Q: What surface does this nanobody cover on its target, an EthD family reductase from Alphaproteobacteria?

The target sequence is MAVAQLLVYSNPAAGKEAEYNRWYDEQHIPDLLKIPGVVAAQRFTTDGGEWSYVTVYELDTADQAMVMEGIQSRVDTPAMVMSDAIDLETVKMVFCAAASPRQSR

The starting nanobody is QVQLVESGGGLVQAGGSLRLSCAASGISVRHYVMAWYRQDPGKQRALVARIKTDGKISYDDSVKGRFTISRDNAKNTVHLQMNSLKPEDTAVYYCNAERGFLNLDYWGQGTQVTVSS

Predicted starting complex, target first:
């Protein structure tokens, strides 16, 4: 059971949406799943606004600093290959902790 | 490990030119907001020029028309062409790489620029 989430909002660079989705699905998510604490990921489209996409990463740790350090140490290395198809100027990351127990039917 | 190494500083007469270079390792300059800052003794570093990941460039008003920032993604370098230098341009110049959403902020060691009359 995930104890926290990391939400990453982003946009494709202009004219590069197909390349952005391929890179995200085939390269980026697999790289993120290798980071200690990151246990699952799913990408979503949004209903509009500032970001067209959001990725939800499920975390098995509440230690946000550990996950952030995992990202920082890997970005732009072979462990986490970045792409020109993502618009880095609009990326937003939000670490989320549970505010309540999970409720379901 | 990330390293930014500035070069190209030195002593130059007023009206002259210098070209500063920043060689980066451990990061790809294309994926960072790259900037040049200057520092006067006893003061905080001040922005001189910035080039964002989308290629948008901004300059401090005091250097517009005289300085040009550029990025060479293939060589992984950033440059500051400094023309029509004035004694007021005398400072230590630093290369900076920033990716704010990851709290990454890297600095070079600085290069001295001295403009004499």

A: It covers a patch of helices, loops and a strand. The target's I71, V75, M82, L88, V91 and M93 offer hydrophobic surface, alongside polar Q72 and acidic D76, D84 and E89. All structures and binding effects described here are predictions, and none are measured. Residues are numbered sequentially along each chain, without an antibody numbering scheme.

Q: What does K to L at position 52, in the nanobody's CDR2, do?

A: Predicted binding is essentially unchanged. Leucine rests against the target's E89 as lysine does, so the positive charge seems dispensable. The binder's D54 also stops sitting close to the like charge of E89, with no evident benefit. The starting design remains the parent sequence, the one each candidate is built from and compared with.

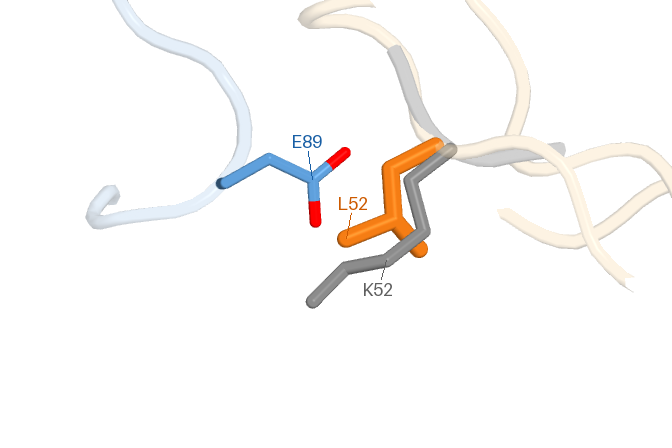
K to L at position 52 is shown beside E89, with the old side chain gray, the new one orange and target residues blue. Throughout, dashed lines are the polar contacts of just the one model drawn; the text follows the consensus of the predictions, so the two can differ.

Q: And L to D at position 102, in CDR3?

A: That is a large predicted loss. The leucine lies against the target's I71, V75 and M93, and its backbone hydrogen-bonds to Q72. With aspartate, no reliable binding arrangement emerges, probably because burying a charge among hydrophobic side chains is costly. Leucine stays.

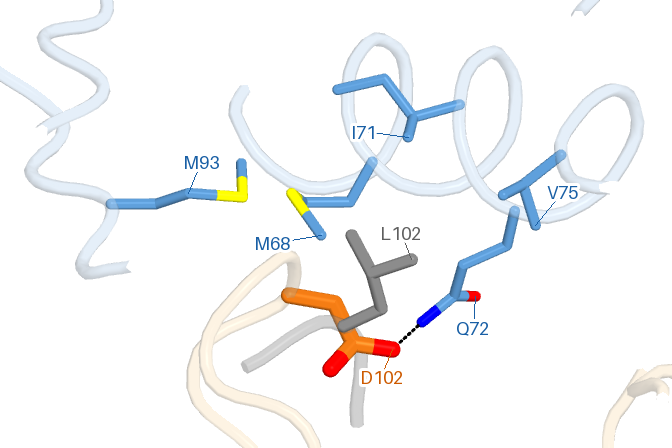
L to D at position 102 is shown with the target's M68, I71, Q72, V75 and M93.

Q: How does N to Y at position 103, next along that loop, fare?

A: It ranks level with the parent sequence. Asparagine only grazes the target's M68 and Q72, while tyrosine settles against M68. The added contact brings no apparent advantage, and the substitution is not kept.

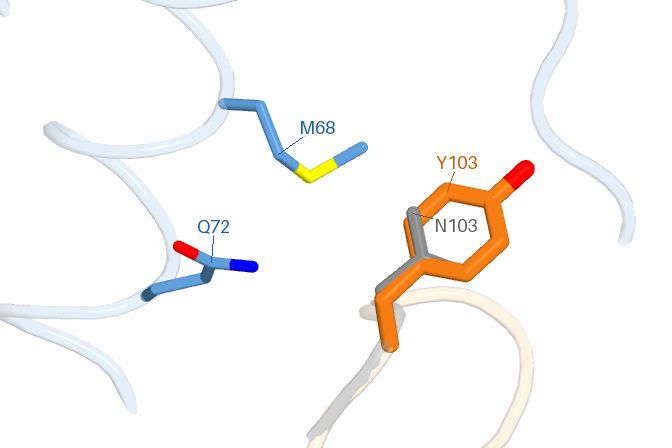
N to Y at position 103 is shown with the target's M68 and Q72.

Q: What about E to L at position 98, also in CDR3?

A: This is expected to enhance affinity, and it becomes the parent sequence. Neither side chain has a lasting contact with the target, but CDR1's contacts shift. The binder's I27 now leans on the target's D76, and both Y32 and the S28 backbone hydrogen-bond to it, while H31 gives up its hydrogen bonds to D76 and D84. The effect is presumably indirect, through loop shape or the removal of a negative charge facing an acidic surface.

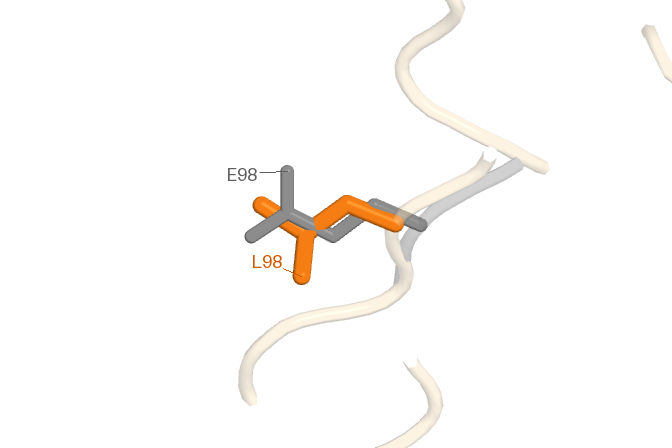
E to L at position 98 is shown, with no target residue near enough to draw.

Q: What happens with L to F at position 102?

A: The candidate ranks far lower and is dropped. In place of leucine's fit against the target's I71, V75 and M93, there is no trustworthy model of the complex. Phenylalanine is hydrophobic too, so this site appears to select for size and shape as well as chemistry.

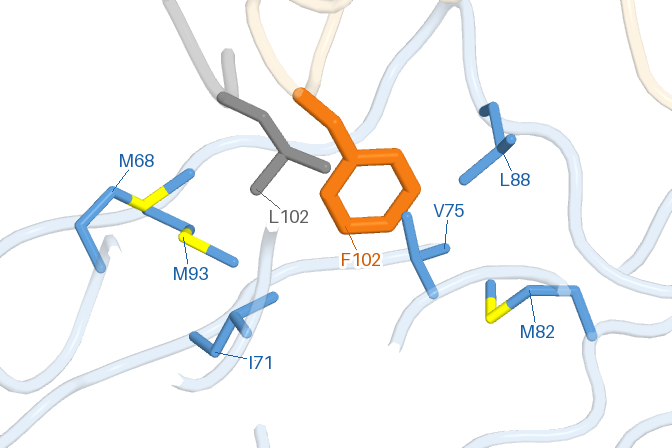
L to F at position 102 is shown with the target's M68, I71, V75, M82, L88 and M93.

Q: And H to F at position 31, in CDR1?

A: It gives a predicted gain and joins L98 in the parent sequence. Both rings lie against the target's M82 and L88. Since histidine no longer makes hydrogen bonds here, a fully nonpolar ring plausibly suits those neighbors better. The gain comes even though the binder's S28 loses its backbone hydrogen bond to D76.

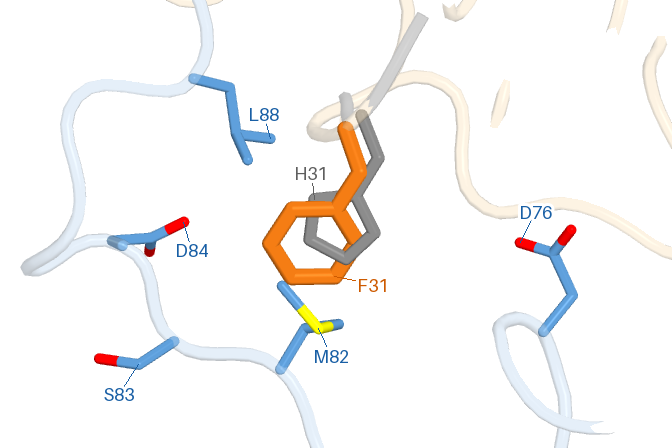
H to F at position 31 is shown with the target's D76, M82, S83, D84 and L88.

Q: What does K to L at position 52 do on this updated parent sequence?

A: Again, expected affinity hardly moves. Leucine takes over lysine's contact with the target's E89, and the close approach of the binder's D54 to that charge disappears, just as before. Lysine is retained.

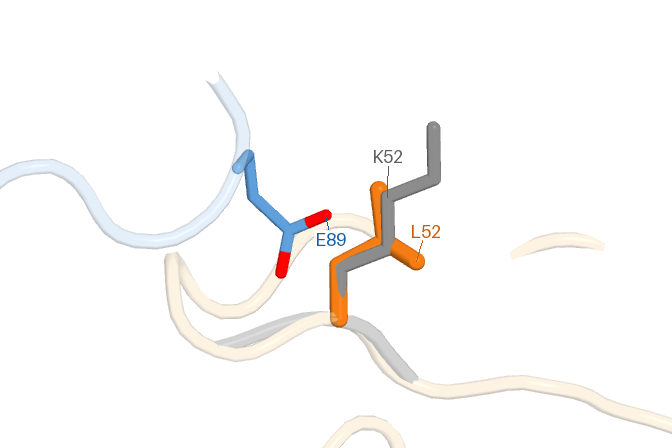
K to L at position 52 is shown with the target's E89.

Q: How about its neighbor, T to N at position 53?

A: This is predicted to weaken binding, so threonine stays. Threonine touches the target's L88 and hydrogen-bonds to E89 through both backbone and side chain. Asparagine contacts both residues and preserves the backbone bond, but lacks the side-chain one. Being polar is apparently insufficient without the hydroxyl's geometry.

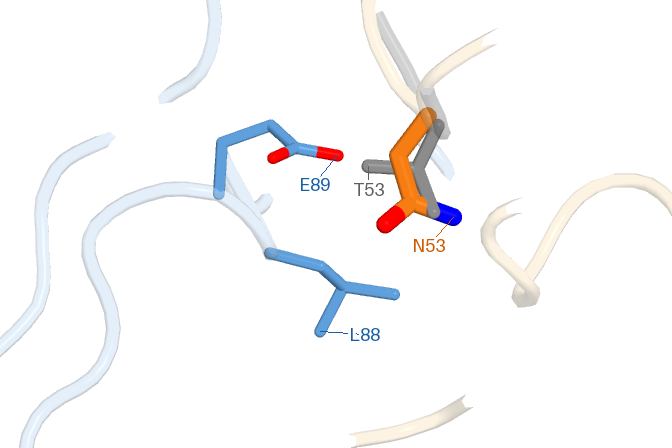
T to N at position 53 is shown with the target's L88 and E89.

Q: Back in CDR3, what does L to Y at position 104 do?

A: It ranks far lower and is discarded. Tyrosine lies against the target's Q72 as leucine does, and the binder's R99 picks up a contact with V75. However, the backbone hydrogen bond from the binder's L102 to Q72 is gone, suggesting that the bulky ring disturbs how the loop sits.

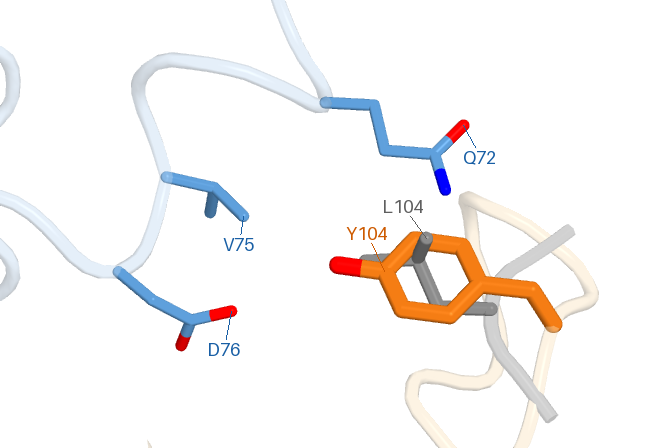
L to Y at position 104 is shown with the target's Q72, V75 and D76.

Q: And L to V at position 104?

A: Valine is expected to reduce affinity, though less severely than tyrosine. It only skims the target's Q72, where leucine makes firm contact, so it is probably too short. The parent sequence stands.

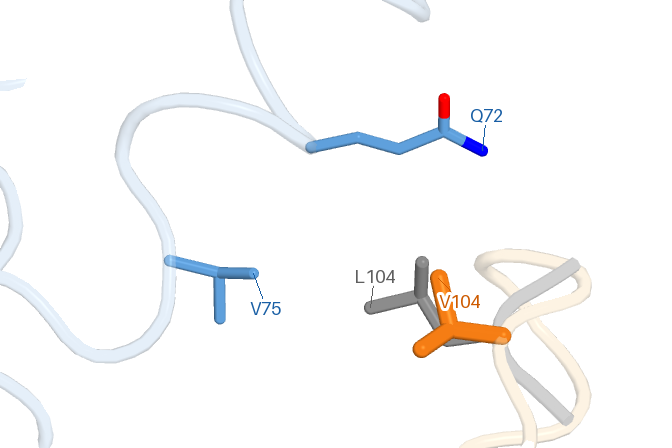
L to V at position 104 is shown with the target's Q72 and V75.

Q: What about L to M at position 104?

A: There is no clear predicted gain or loss. Methionine maintains the contact with the target's Q72 and also reaches V75, as does the binder's R99. A flexible chain with enough reach seems an adequate replacement for leucine, but the extra contacts earn nothing, and leucine remains.

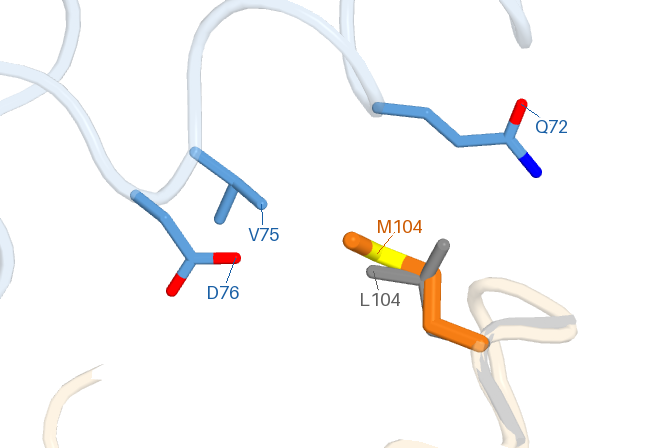
L to M at position 104 is shown with the target's Q72, V75 and D76.

Q: How does I to R at position 27, in CDR1, fare?

A: It is a predicted loss and is not carried forward. Isoleucine rests on the target's D76, whereas arginine hydrogen-bonds to the backbone of Q72, S73 and V75 and touches S73 and T77. Elsewhere in the binder, F31 gains contact with D84, but Y32 loses its hold on D76 and L102 parts from M93. The new bonds seem not to repay the disruption.

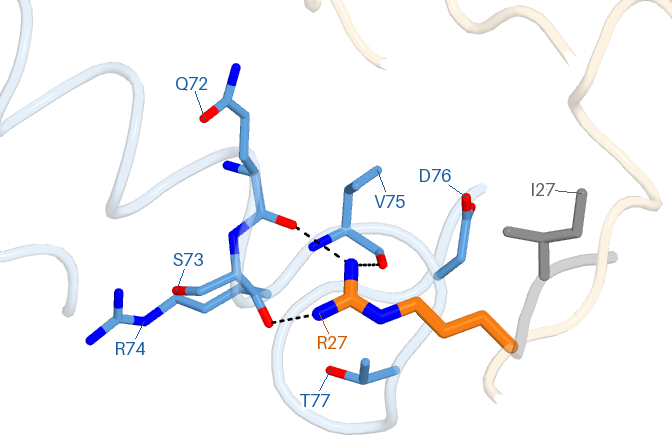
I to R at position 27 is shown with the target's Q72, S73, R74, V75, D76 and T77.

Q: What does D to Y at position 54, in CDR2, do?

A: It is predicted to weaken binding greatly, so aspartate stays. Aspartate touches the target's E89 and sits near the negative charges of both D87 and E89, which looks unfavorable. Tyrosine removes that pairing but contacts the target's A13 instead of E89. Its bulk may fit poorly, though the contacts do not account for so large a loss.

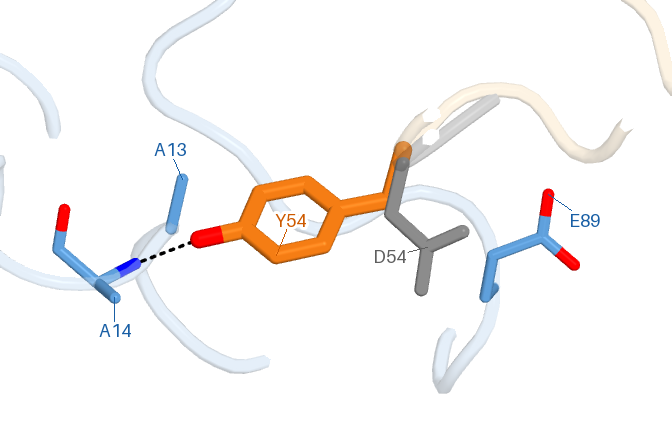
D to Y at position 54 is shown with the target's A13, A14 and E89.

Q: And K to R at position 52?

A: The candidate ranks about the same and is not adopted. Arginine keeps lysine's contact with the target's E89 and adds a salt bridge. Such pairs often yield little net benefit because both charges must give up some of their surrounding water, which may apply here.

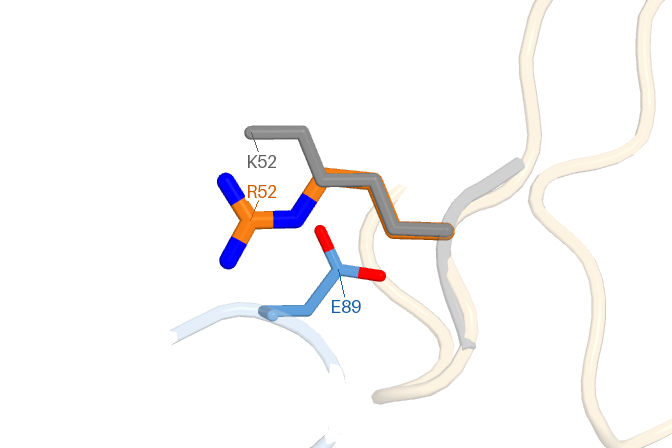
K to R at position 52 is shown with the target's E89.

Q: What happens with T to K at position 53?

A: Expect a large predicted loss, which leaves threonine in place. Lysine touches the target's L88 and E89, keeps the backbone bond to E89 and adds a hydrogen bond to the backbone of L88. Like asparagine, it lacks threonine's side-chain bond to E89. Its length and charge may be a further burden in a spot suited to a small residue.

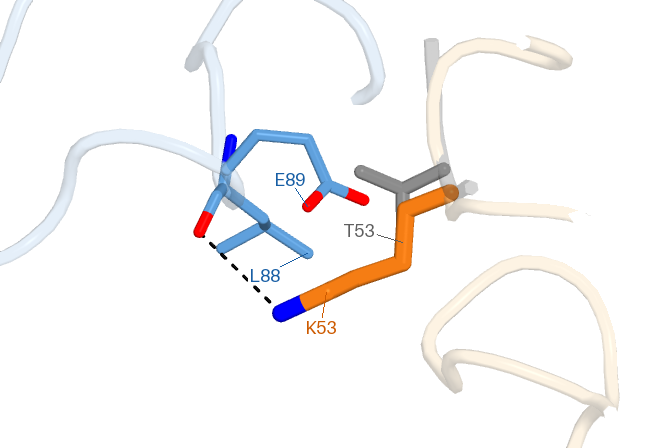
T to K at position 53 is shown with the target's L88 and E89.

Q: How about V to K at position 33, in CDR1?

A: Expected affinity holds steady. Valine hardly reaches the target's E89, while lysine lies against it and forms a salt bridge. As with arginine at binder position 52, pairing with this charge offers no clear advantage, so the parent sequence is unchanged.

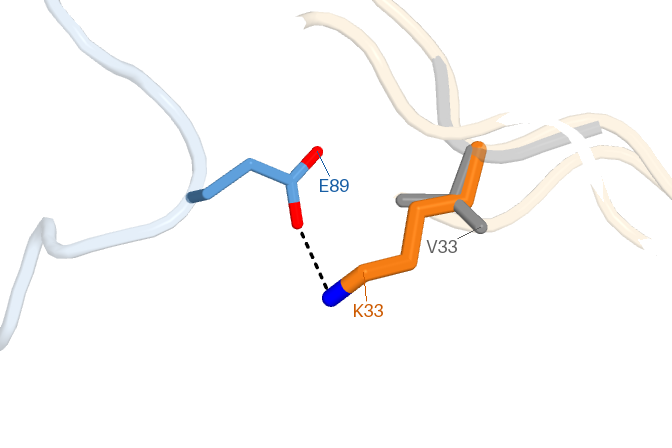
V to K at position 33 is shown with the target's E89.

Q: And Y to N at position 32, beside it?

A: This is expected to reduce affinity, and tyrosine is kept. Tyrosine both packs against the target's D76 and hydrogen-bonds to it, while asparagine makes no stable target contact. The binder's S28 and F31 engage D76 instead, but I27 lets go of it, F101 loses M93, and L102 loses its backbone bond to Q72. The tyrosine may therefore help position both CDR1 and CDR3.

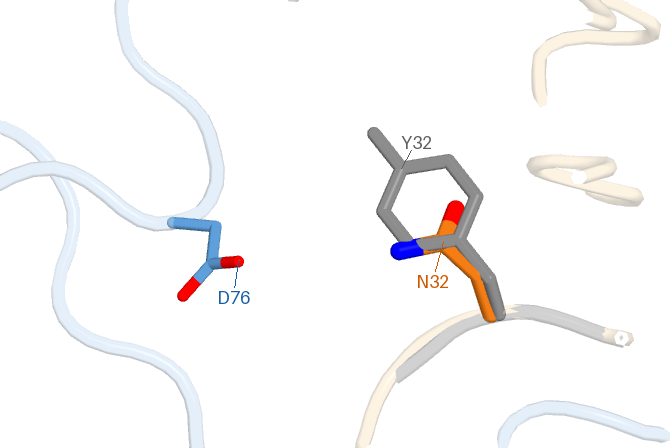
Y to N at position 32 is shown with the target's D76.

Q: What does K to Y at position 52 do?

A: It ranks alongside the parent sequence, which stays as it is. Tyrosine contacts the target's E89 like lysine, and the binder's D54 again loses its close approach to that charge. With leucine, arginine and tyrosine all comparable to lysine, this position looks tolerant.

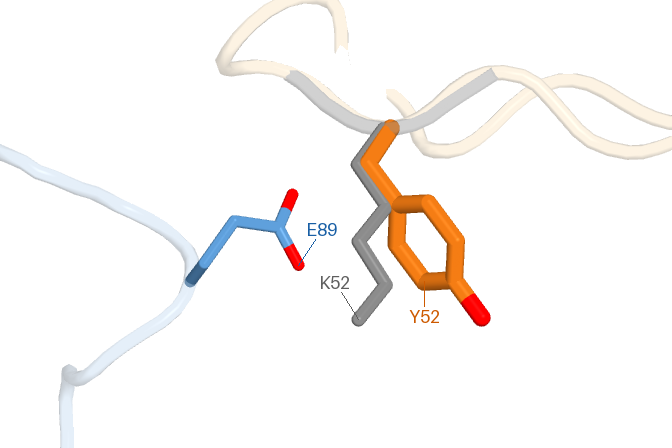
K to Y at position 52 is shown with the target's E89.

Q: Which design comes out best overall?

A: The one combining E to L at position 98 with H to F at position 31. It ranks far higher than the starting nanobody, and its interface is predicted with confidence.

Its sequence is QVQLVESGGGLVQAGGSLRLSCAASGISVRFYVMAWYRQDPGKQRALVARIKTDGKISYDDSVKGRFTISRDNAKNTVHLQMNSLKPEDTAVYYCNALRGFLNLDYWGQGTQVTVSS

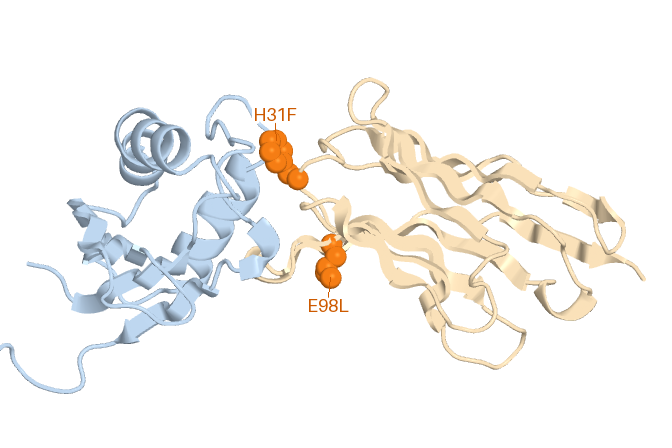
The whole final complex is shown with the target pale blue, the binder pale orange and the side chains that differ from the start as orange spheres.

Q: So what does this target want from a binder?

A: The predictions favor well-fitted hydrophobic side chains. The binder's L102 sits on the target's I71, V75 and M93 and accepts neither aspartate nor phenylalanine. Its F31 covers M82 and L88, and F101, which is not varied here, covers L88, V91 and M93. Binder position 104 suits leucine or methionine against Q72, with valine apparently too short and tyrosine too bulky. Away from direct contact, leucine is preferred to glutamate at binder position 98.

Among polar contacts, the predictions favor precise hydrogen bonds: the binder's T53 to the target's E89, Y32 to D76 with I27 packed alongside, and the L102 backbone to Q72. The binder's R30 also retains a salt bridge to D84, though its worth is untested. They argue against larger side chains at binder position 53, arginine at 27, asparagine at 32 and tyrosine at 54, even though that removes a like-charge pairing. New salt bridges to E89 from binder positions 33 or 52 bring no predicted gain, so extra contacts alone are a poor guide to a better design.